Biochemist: The target is an SH3 domain-containing protein from Pseudonocardiaceae, possibly just one domain of it, and the binder is a nanobody.

Target sequence: MGTRLRKFGAGLAAFMLATTGASIFTASPAVAAVPCGPSAPDKDTRIAQTVNKDPRFPLGVQMRTGPGLNCDPIVRVPWEAWVDLNCFRRGDSVNGVTTWSAVRFAQHFGWISDYHLSGQGSNFNCG

Starting nanobody: EVQLVESGGGTVQPGGSLRLSCEVSGTTSRIDWMGWDRQAPGKQRELVATISSRGVIYYADSVKGRFAISRDKDKNTVYLEMNNLKPEDTAVYYCDVDLYDAAANIELHSWGQGTQVTVSS

Co-folded model of the target and the binder:
């Protein structure tokens, strides 16, 4: 009577050779491109901290020219950095979050998904 | 499948120079960012320098004035000129790229296996 055991994969450390670590972030719905460069009046006096919720991105979160993945990157803001909030707009979904805050980081100004901002970013719609 | 090929690492004396390069191939997606991070033994991975598709450059404070990042858009290649190297620059240096795939409207991140830089007397 043969024993059919569940294979324990424990014990052999298979060092996966990964010459590239390609990561697919999120499957966004197929949508029209989000307009880039929208206005962002300074309506919010709060600051927020960038929050690392995706270990595949060790460099930080992208600040973009608009609230969409199609919008050009400006600078990658390190994780746990403080940013000055202006207001939010709707844009591309990042892990189910469809709002983006306009923020200042050093001399740079741009948009970061609220998924990566503490307190879910700004509470004020840019209008 | 996106491929990143790093080169230019090695061992140098303090005060020396190295030039890292990384060629990105195997993709038709838009390259949004190219850059470098590093990890020294026992330390967390840290950002060194990035260059965006718009030419916006970022440097970590620890390398400002000593390192220079540049890219060759025709070859999809990013470079890191490292000058006045110090023992604290010893680390594995990783090439990183951010891609945007317009057809799927997704962001992708890829990185290489790294190249060792050692600064020792």
């Amino acid at each position: 009577m043969g024993t059919r055991l569940r294979k324990f994969g424990a014990g052999l450390a298979a060092f996966m050779l990964a010459t590239t670590g390609a990561s697919i972030f999120t499957a966004s719905p197929a949508v029209a491109a989000v307009p880039c460069g929208p206005s962002a009046p300074d309506k919010d006096t709060r600051i927020a901290q960038t929050v690392n919720k995706d270990p595949r991105f060790p460099l930080g979160v992208q600040m973009r020219t608009g609230p969409g993945l199609n919008c050009d990157p400006i600078v990658r803001v390190p994780w746990e950095a403080w940013v000055d909030l202006n207001c939010f707009r709707r844009g591309d979904s990042v892990n189910g979050v469809t709002t983006w805050s306009a923020v200042r980081f050093a001399q740079h100004f741009g948009w970061i998904s609220d998924y990566h901002l503490s307190g879910q970013g700004s509470n004020f719609n840019c209008g | 499948e996106v491929q990143l090929v790093e080169s230019g690492g090695g061992t140098v004396q303090p005060g020396g120079s190295l030039r890292l390069s990384c060629e990105v191939s195997g993709t038709t997606s838009r390259i949004d960012w190219m850059g470098w991070d590093r990890q020294a033994p026992g330390k967390q991975r840290e950002l060194v320098a990035t260059i965006s598709s718009r030419g916006v450059i970022y440097y970590a404070d620890s390398v400002k004035g000593r390192f220079a990042i540049s890219r060759d858009k025709d070859k999809n290649t990013v470079y890191l000129e490292m000058n006045n190297l110090k023992p604290e620059d010893t680390a594995v240096y990783y090439c990183d790229v951010d891609l945007y795939d317009a057809a799927a409207n997704i962001e992708l991140h890829s990185w290489g296996q790294g190249t060792q830089v050692t600064v020792s007397s």

Where does the nanobody sit?

Structural biologist: The structures and binding changes all come from a computational model, not from measurement. The target's site includes loop residues R56 to L59 and L69 to P73, plus strand residues such as Q62, R64 and I74 to R76, so it mixes hydrophobic patches with arginines. Numbering runs sequentially along each chain, without an antibody scheme.

Biochemist: What does D32W do in the nanobody's CDR1?

Structural biologist: D32 forms a salt bridge with the target's R64 and rests against P73. The predicted effect is negative, so the starting design stays. The mutant cannot be placed reliably, but losing a charge pair while adding a bulky ring is a plausible cause.

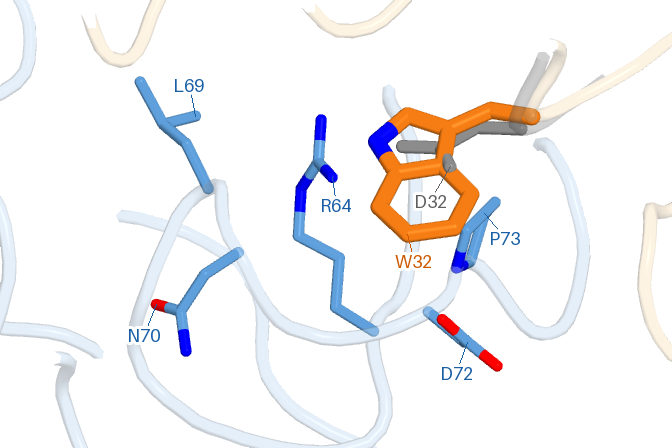
D32W near the target's R64 and P73, with the old side chain gray, the new one orange and target residues blue. The close-ups each come from a single predicted structure, whose polar contacts are dashed; the text goes by what most predictions agree on, which may be fewer bonds.

Biochemist: And W33F, next door?

Structural biologist: W33 lies against the target's P73, V75 and R76. Here the predicted effect is positive, making this the best design so far. Phenylalanine keeps those contacts and adds Q62 and I74, while the binder's E107 and W111 reach the target's L69 and P58. A smaller ring may let the surfaces settle closer.

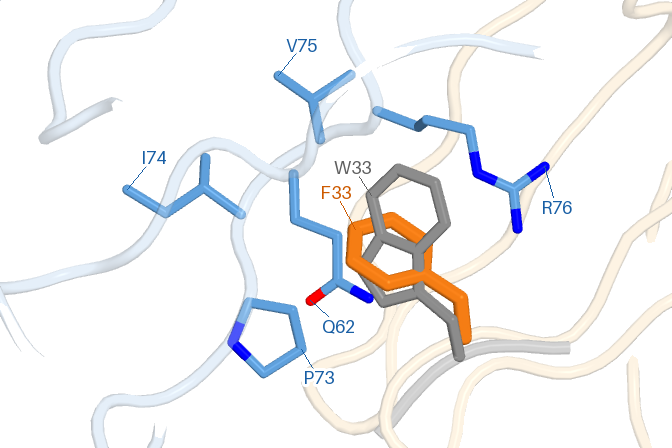
W33F beside the target's Q62 and P73 to R76.

Biochemist: What if S52N/I57T/I106E/H109Y is added to that?

Structural biologist: In CDR2, S52 touches the target's P73 and I57 has no lasting partner. In CDR3, I106 grazes the target's L69 and H109 meets F57. The predicted effect is large and positive, and all four edits carry forward. N52 hydrogen bonds to the backbone of P73, and Y109 spreads across F57, P58 and R76. T57 only brushes the target's H108, and E106 holds no contact. N52 and Y109 look the likeliest contributors, but this mutant cannot divide the credit.

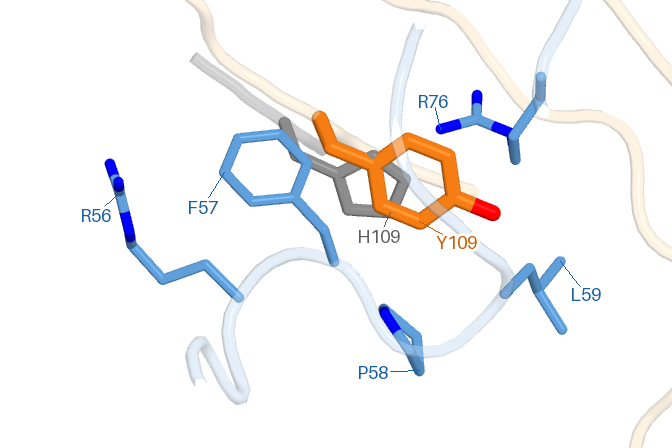
H109Y with the target's F57, P58 and R76.

Biochemist: How about E107D in CDR3?

Structural biologist: E107 leans on the target's F57 and forms a salt bridge with R64. Shortening it has a strongly negative predicted effect. Aspartate keeps both interactions, so the contacts don't explain the loss. Perhaps the shorter side chain reaches R64 only with poorer geometry.

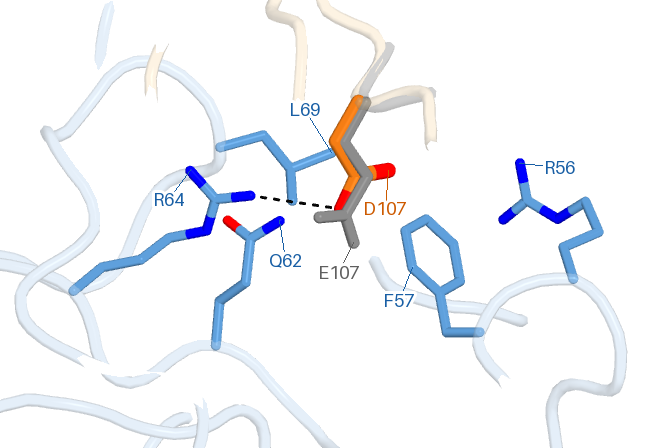
E107D with the target's F57 and R64.

Biochemist: What happens with F33Y?

Structural biologist: F33 sits against the target's Q62, P73, V75 and R76. The predicted effect is strongly negative, and no dependable pose emerges. The added hydroxyl may crowd a snug site or be buried without a hydrogen bond partner.

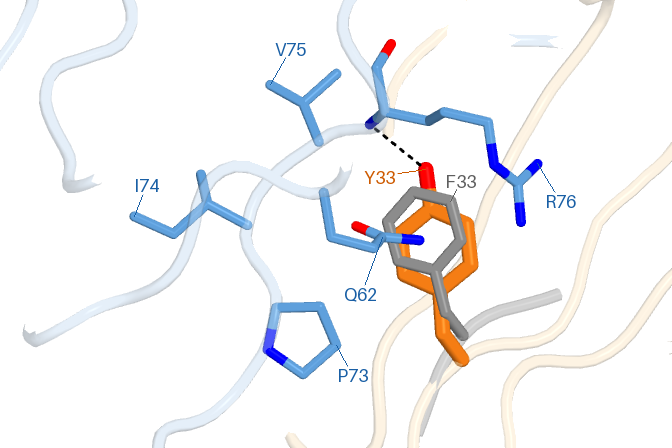
F33Y among the target's Q62, P73, V75 and R76.

Biochemist: And the combination F33N/S53E/E107L/Y109H?

Structural biologist: F33 and E107 have the contacts just described, S53 in CDR2 skims the target's D72, and Y109 covers F57, P58 and R76. Together the edits have a large negative predicted effect. N33 only grazes Q62, E53 finds no partner, L107 touches R64 but cannot pair with its charge, and H109 loses R76. Any of these losses could contribute.

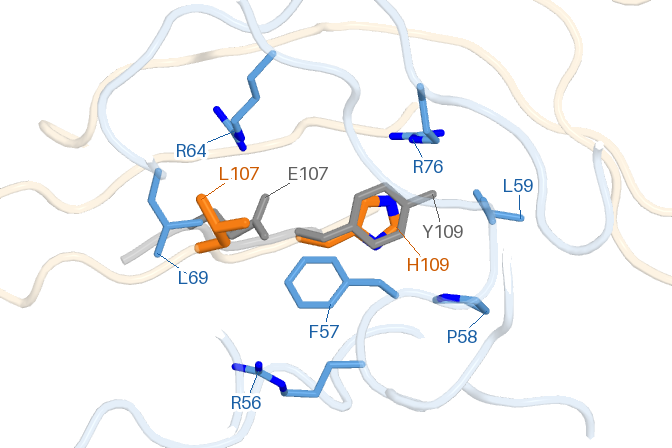
Y109H and E107L near the target's F57, R64 and R76, with the old binder laid onto the new pose.

Biochemist: What about Y109S alone?

Structural biologist: That removes the ring lying across the target's F57, P58 and R76, and the predicted effect is sharply negative. Serine keeps F57 and gains a backbone hydrogen bond to the target's R4, but loses P58 and R76. The breadth of the tyrosine seems to matter.

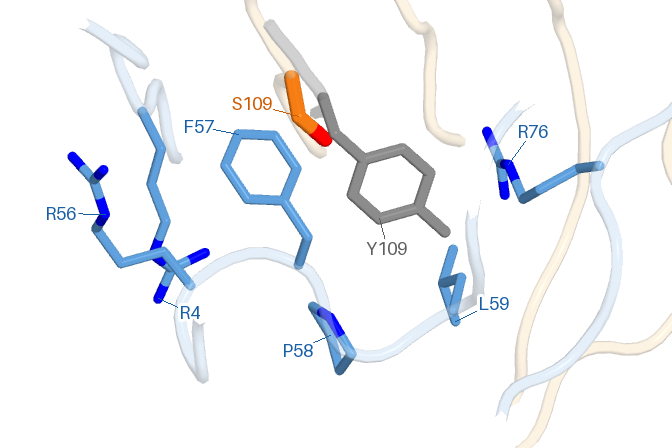
Y109S with the target's R4, F57, P58 and R76.

Biochemist: What does N52S do?

Structural biologist: N52 hydrogen bonds to the target's backbone at P73. Restoring serine has a negative predicted effect. It merely brushes P73 and I74, probably being too short to make the bond. This isolates one of the four earlier edits and supports keeping asparagine.

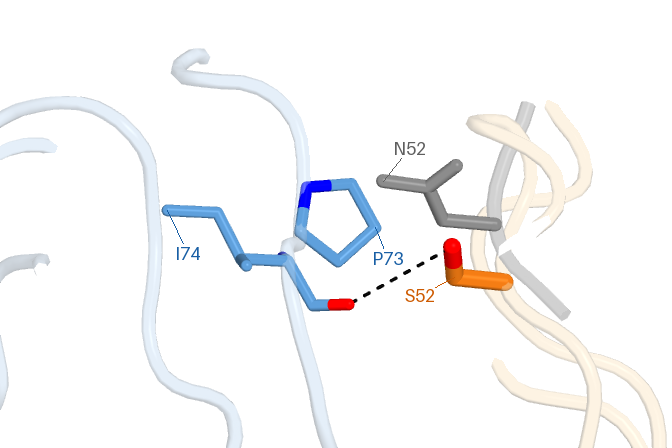
N52S beside the target's P73 and I74.

Biochemist: And Y100Q in CDR3?

Structural biologist: Y100 rests on the target's L69 and N70. The predicted effect is negative. Glutamine makes only glancing contact with R64 and L69, and the binder's R30 loses its bonds to the target's N70 and D72. The ring may both cover this loop and help hold CDR1 against it.

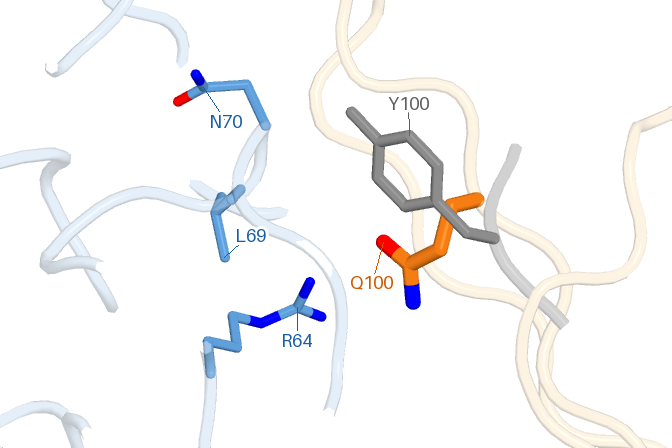
Y100Q near the target's R64, L69 and N70.

Biochemist: How does D96V fare?

Structural biologist: D96, at the start of CDR3, lightly touches the target's L59 and R76. The predicted effect is large and negative. Valine retains just a faint contact with R76. Such sparse contacts hardly explain the result, though a negative charge near that arginine may be useful.

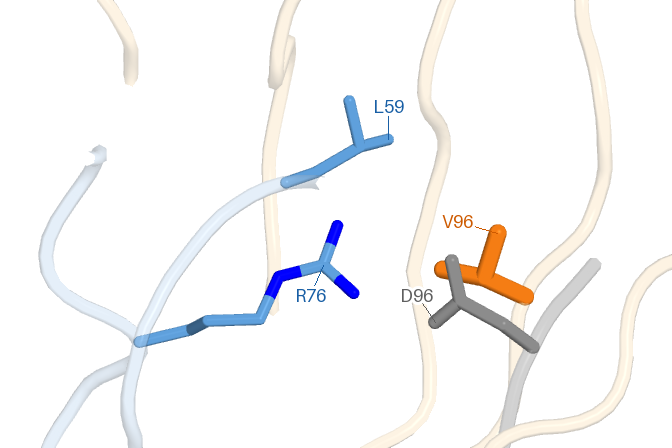
D96V with the target's L59 and R76.

Biochemist: What about D98R/Y100F/E107N/Y109W, all in CDR3?

Structural biologist: D98 hydrogen bonds to the target's Q62 and pairs with R76. Y100 covers L69 and N70, E107 meets F57 and R64, and Y109 spans F57, P58 and R76. This mutant's predicted effect is strongly negative, and its placement is too uncertain to read contacts. Removing two acids that face arginines, while adding a positive charge, is a likely problem, but no edit is isolated.

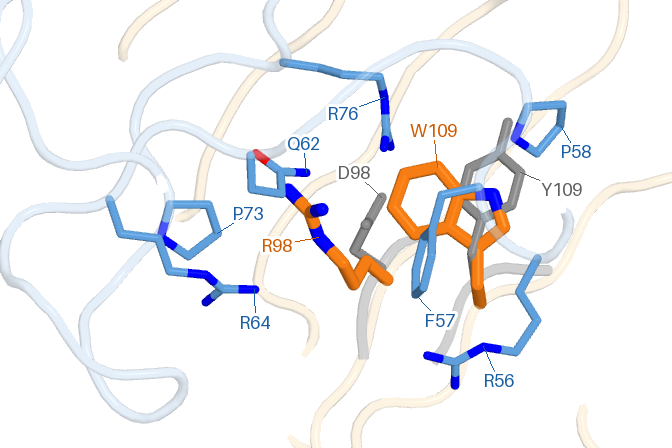
Y109W and D98R near the target's F57, Q62 and R76, with the mutant laid onto the earlier design's pose.

Biochemist: And R30E/D32R/F33P/N52S?

Structural biologist: R30 bonds to the target's N70 backbone and pairs with D72, while D32 touches P73 and lies near D72's like charge. F33 covers Q62, P73, V75 and R76, and N52 holds the P73 backbone. The predicted effect is heavily negative. E30 loses both partners, P33 keeps only P73, and S52 loses the hydrogen bond. R32 bonds to the backbone of L69 and N70, but sits near the positive R64. The combined costs probably outweigh those new bonds.

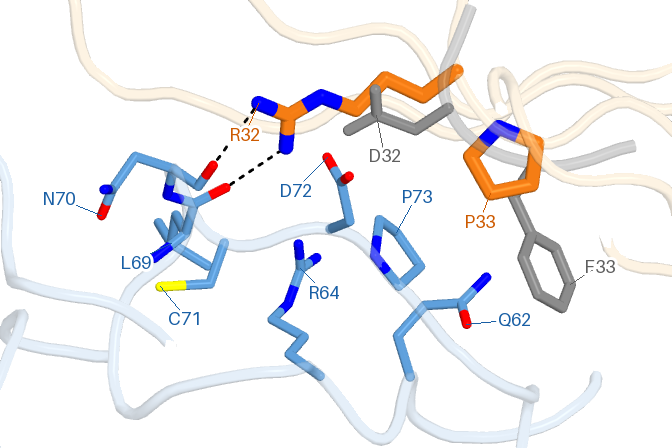
D32R and F33P with the target's R64, L69, N70 and P73.

Biochemist: What does S29L do in CDR1?

Structural biologist: S29 has no persistent contact with the target. The predicted effect is positive, and L29 joins the best design so far. Leucine has no persistent contact either, so the interface offers no explanation. An influence on the loop's shape is only a guess.

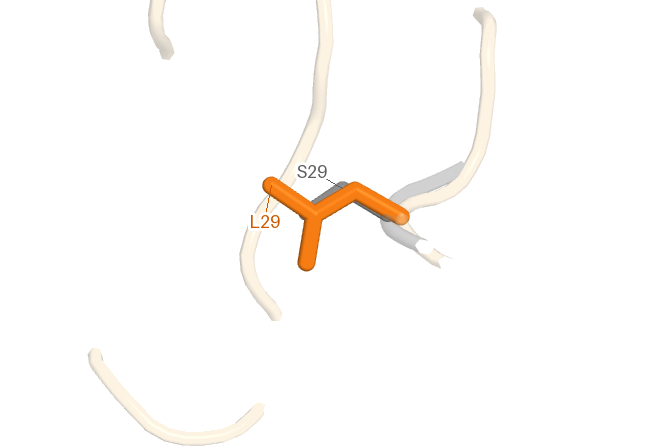
S29L, with no target residue close enough to be drawn.

Biochemist: And Y109R on that background?

Structural biologist: Y109 lies over the target's F57, P58 and R76. Arginine there has a large negative predicted effect, leaving no trustworthy pose. It presumably sacrifices the ring's packing while bringing a positive charge toward R76.

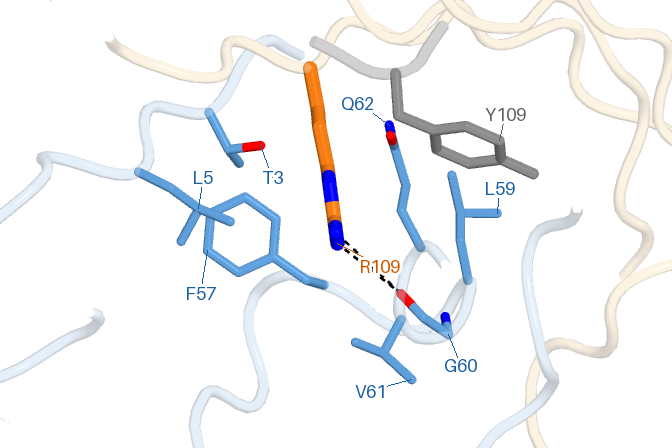
Y109R with the target's F57, L59 and Q62.

Biochemist: How about F33L?

Structural biologist: F33 still contacts the target's Q62, P73, V75 and R76. The predicted effect is positive, so L33 carries forward. Leucine keeps the same partners, while the binder's L47 gains the target's P78 and T57 makes a backbone hydrogen bond with H108. With leucine ahead of phenylalanine, and phenylalanine ahead of tryptophan and tyrosine, this spot seems to prefer a compact hydrophobic side chain that still spans the patch.

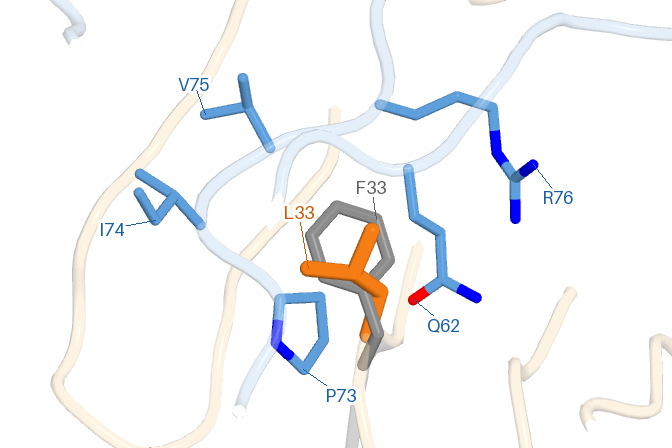
F33L among the target's Q62, P73, V75 and R76.

Biochemist: What happens with D96L?

Structural biologist: In the best design so far, D96 just grazes the target's L59. The predicted effect is strongly negative. Leucine sits more fully against L59, but the binder's E107 loses F57 and Q62, and L47 loses P78. As with valine, a hydrophobic replacement may disturb an arrangement that the aspartate supports.

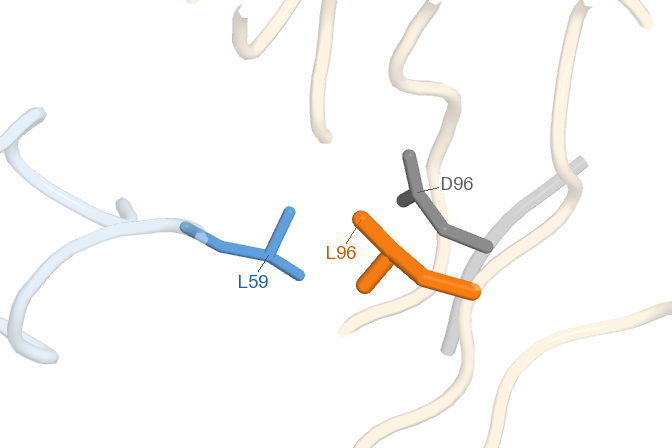
D96L beside the target's L59.

Biochemist: And V56A/Y58F/D98S/N105E?

Structural biologist: In CDR2, V56 skims the target's I74, V75 and H108, and Y58 lies against V75, P78 and F105. In CDR3, D98 engages the target's Q62 and R76, and N105 hydrogen bonds to D92. A large negative predicted effect follows. F58 keeps its contacts and A56 brushes only I74. S98 still bonds to Q62 but lacks the salt bridge, and E105 leaves D92, perhaps repelled. Those polar losses are plausible causes, though neither is isolated.

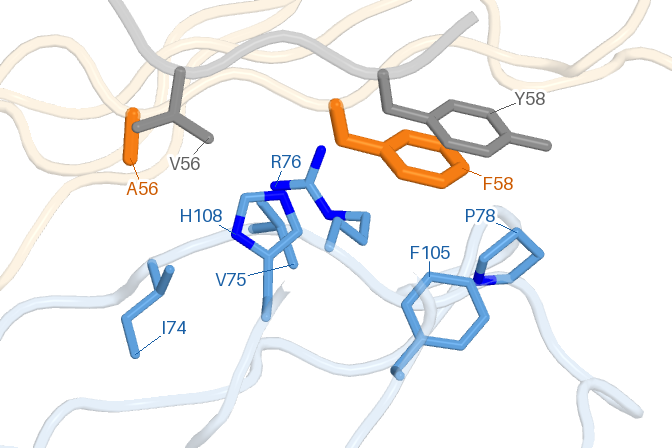
Y58F and V56A near the target's I74, V75, P78 and F105.

Biochemist: What about T50I/T57A/Y58S/Y109N?

Structural biologist: T50 in CDR2 lightly touches the target's V75 and R76, and T57 bonds to H108. Y58 covers V75, P78 and F105, and Y109 covers F57, P58 and R76. The predicted effect is strongly negative, and the nanobody shifts. I50 presses on R76, but A57 loses contact, S58 only grazes V75 and H108, and N109 keeps just F57. The binder's L33 also loses V75 and R76. Removing both rings may take away too much support.

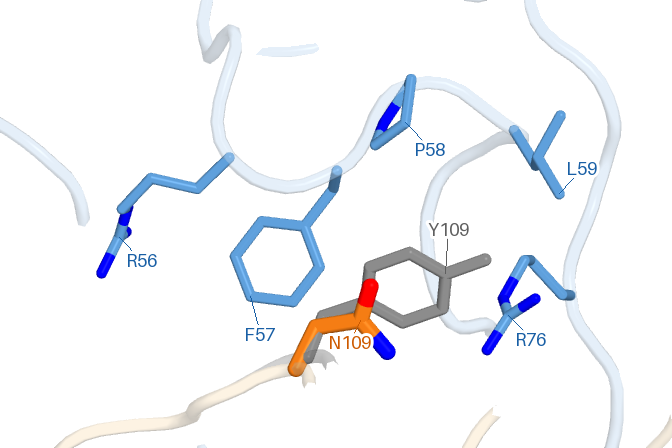
Y109N with the target's F57, P58 and R76.

Biochemist: Which design comes out best overall?

Structural biologist: The one carrying S29L/W33L/S52N/I57T/I106E/H109Y. Relative to the start, the predicted effect is large and positive, and the interface is modelled with confidence.

Final nanobody: EVQLVESGGGTVQPGGSLRLSCEVSGTTLRIDLMGWDRQAPGKQRELVATINSRGVTYYADSVKGRFAISRDKDKNTVYLEMNNLKPEDTAVYYCDVDLYDAAANEELYSWGQGTQVTVSS

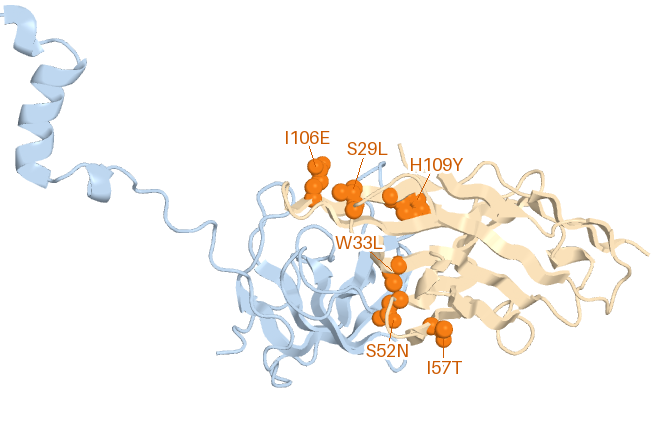
The whole final complex, with the target pale blue, the binder pale orange and side chains that differ from the start as orange spheres.

Biochemist: So what does this target want from a binder?

Structural biologist: The predictions favor a compact hydrophobic residue at binder position 33, best leucine, against the target's P73, V75 and R76. They favor tyrosine at 109 across F57, P58 and R76, tyrosine at 100 over L69 and N70, and asparagine at 52 to reach the target's backbone. They also favor acids in CDR3: glutamate at 107 facing R64, and aspartate at 96 despite its sparse contacts. The binder's D98 and Y58 look worth keeping, though they change only alongside other edits, and L29 helps for no visible reason.

The predictions argue against tryptophan at 32, tyrosine or tryptophan at 33, hydrophobic residues at 96, and serine or arginine at 109. Even shortening glutamate to aspartate at 107 carries a large predicted cost, so matching the target's charge is not enough.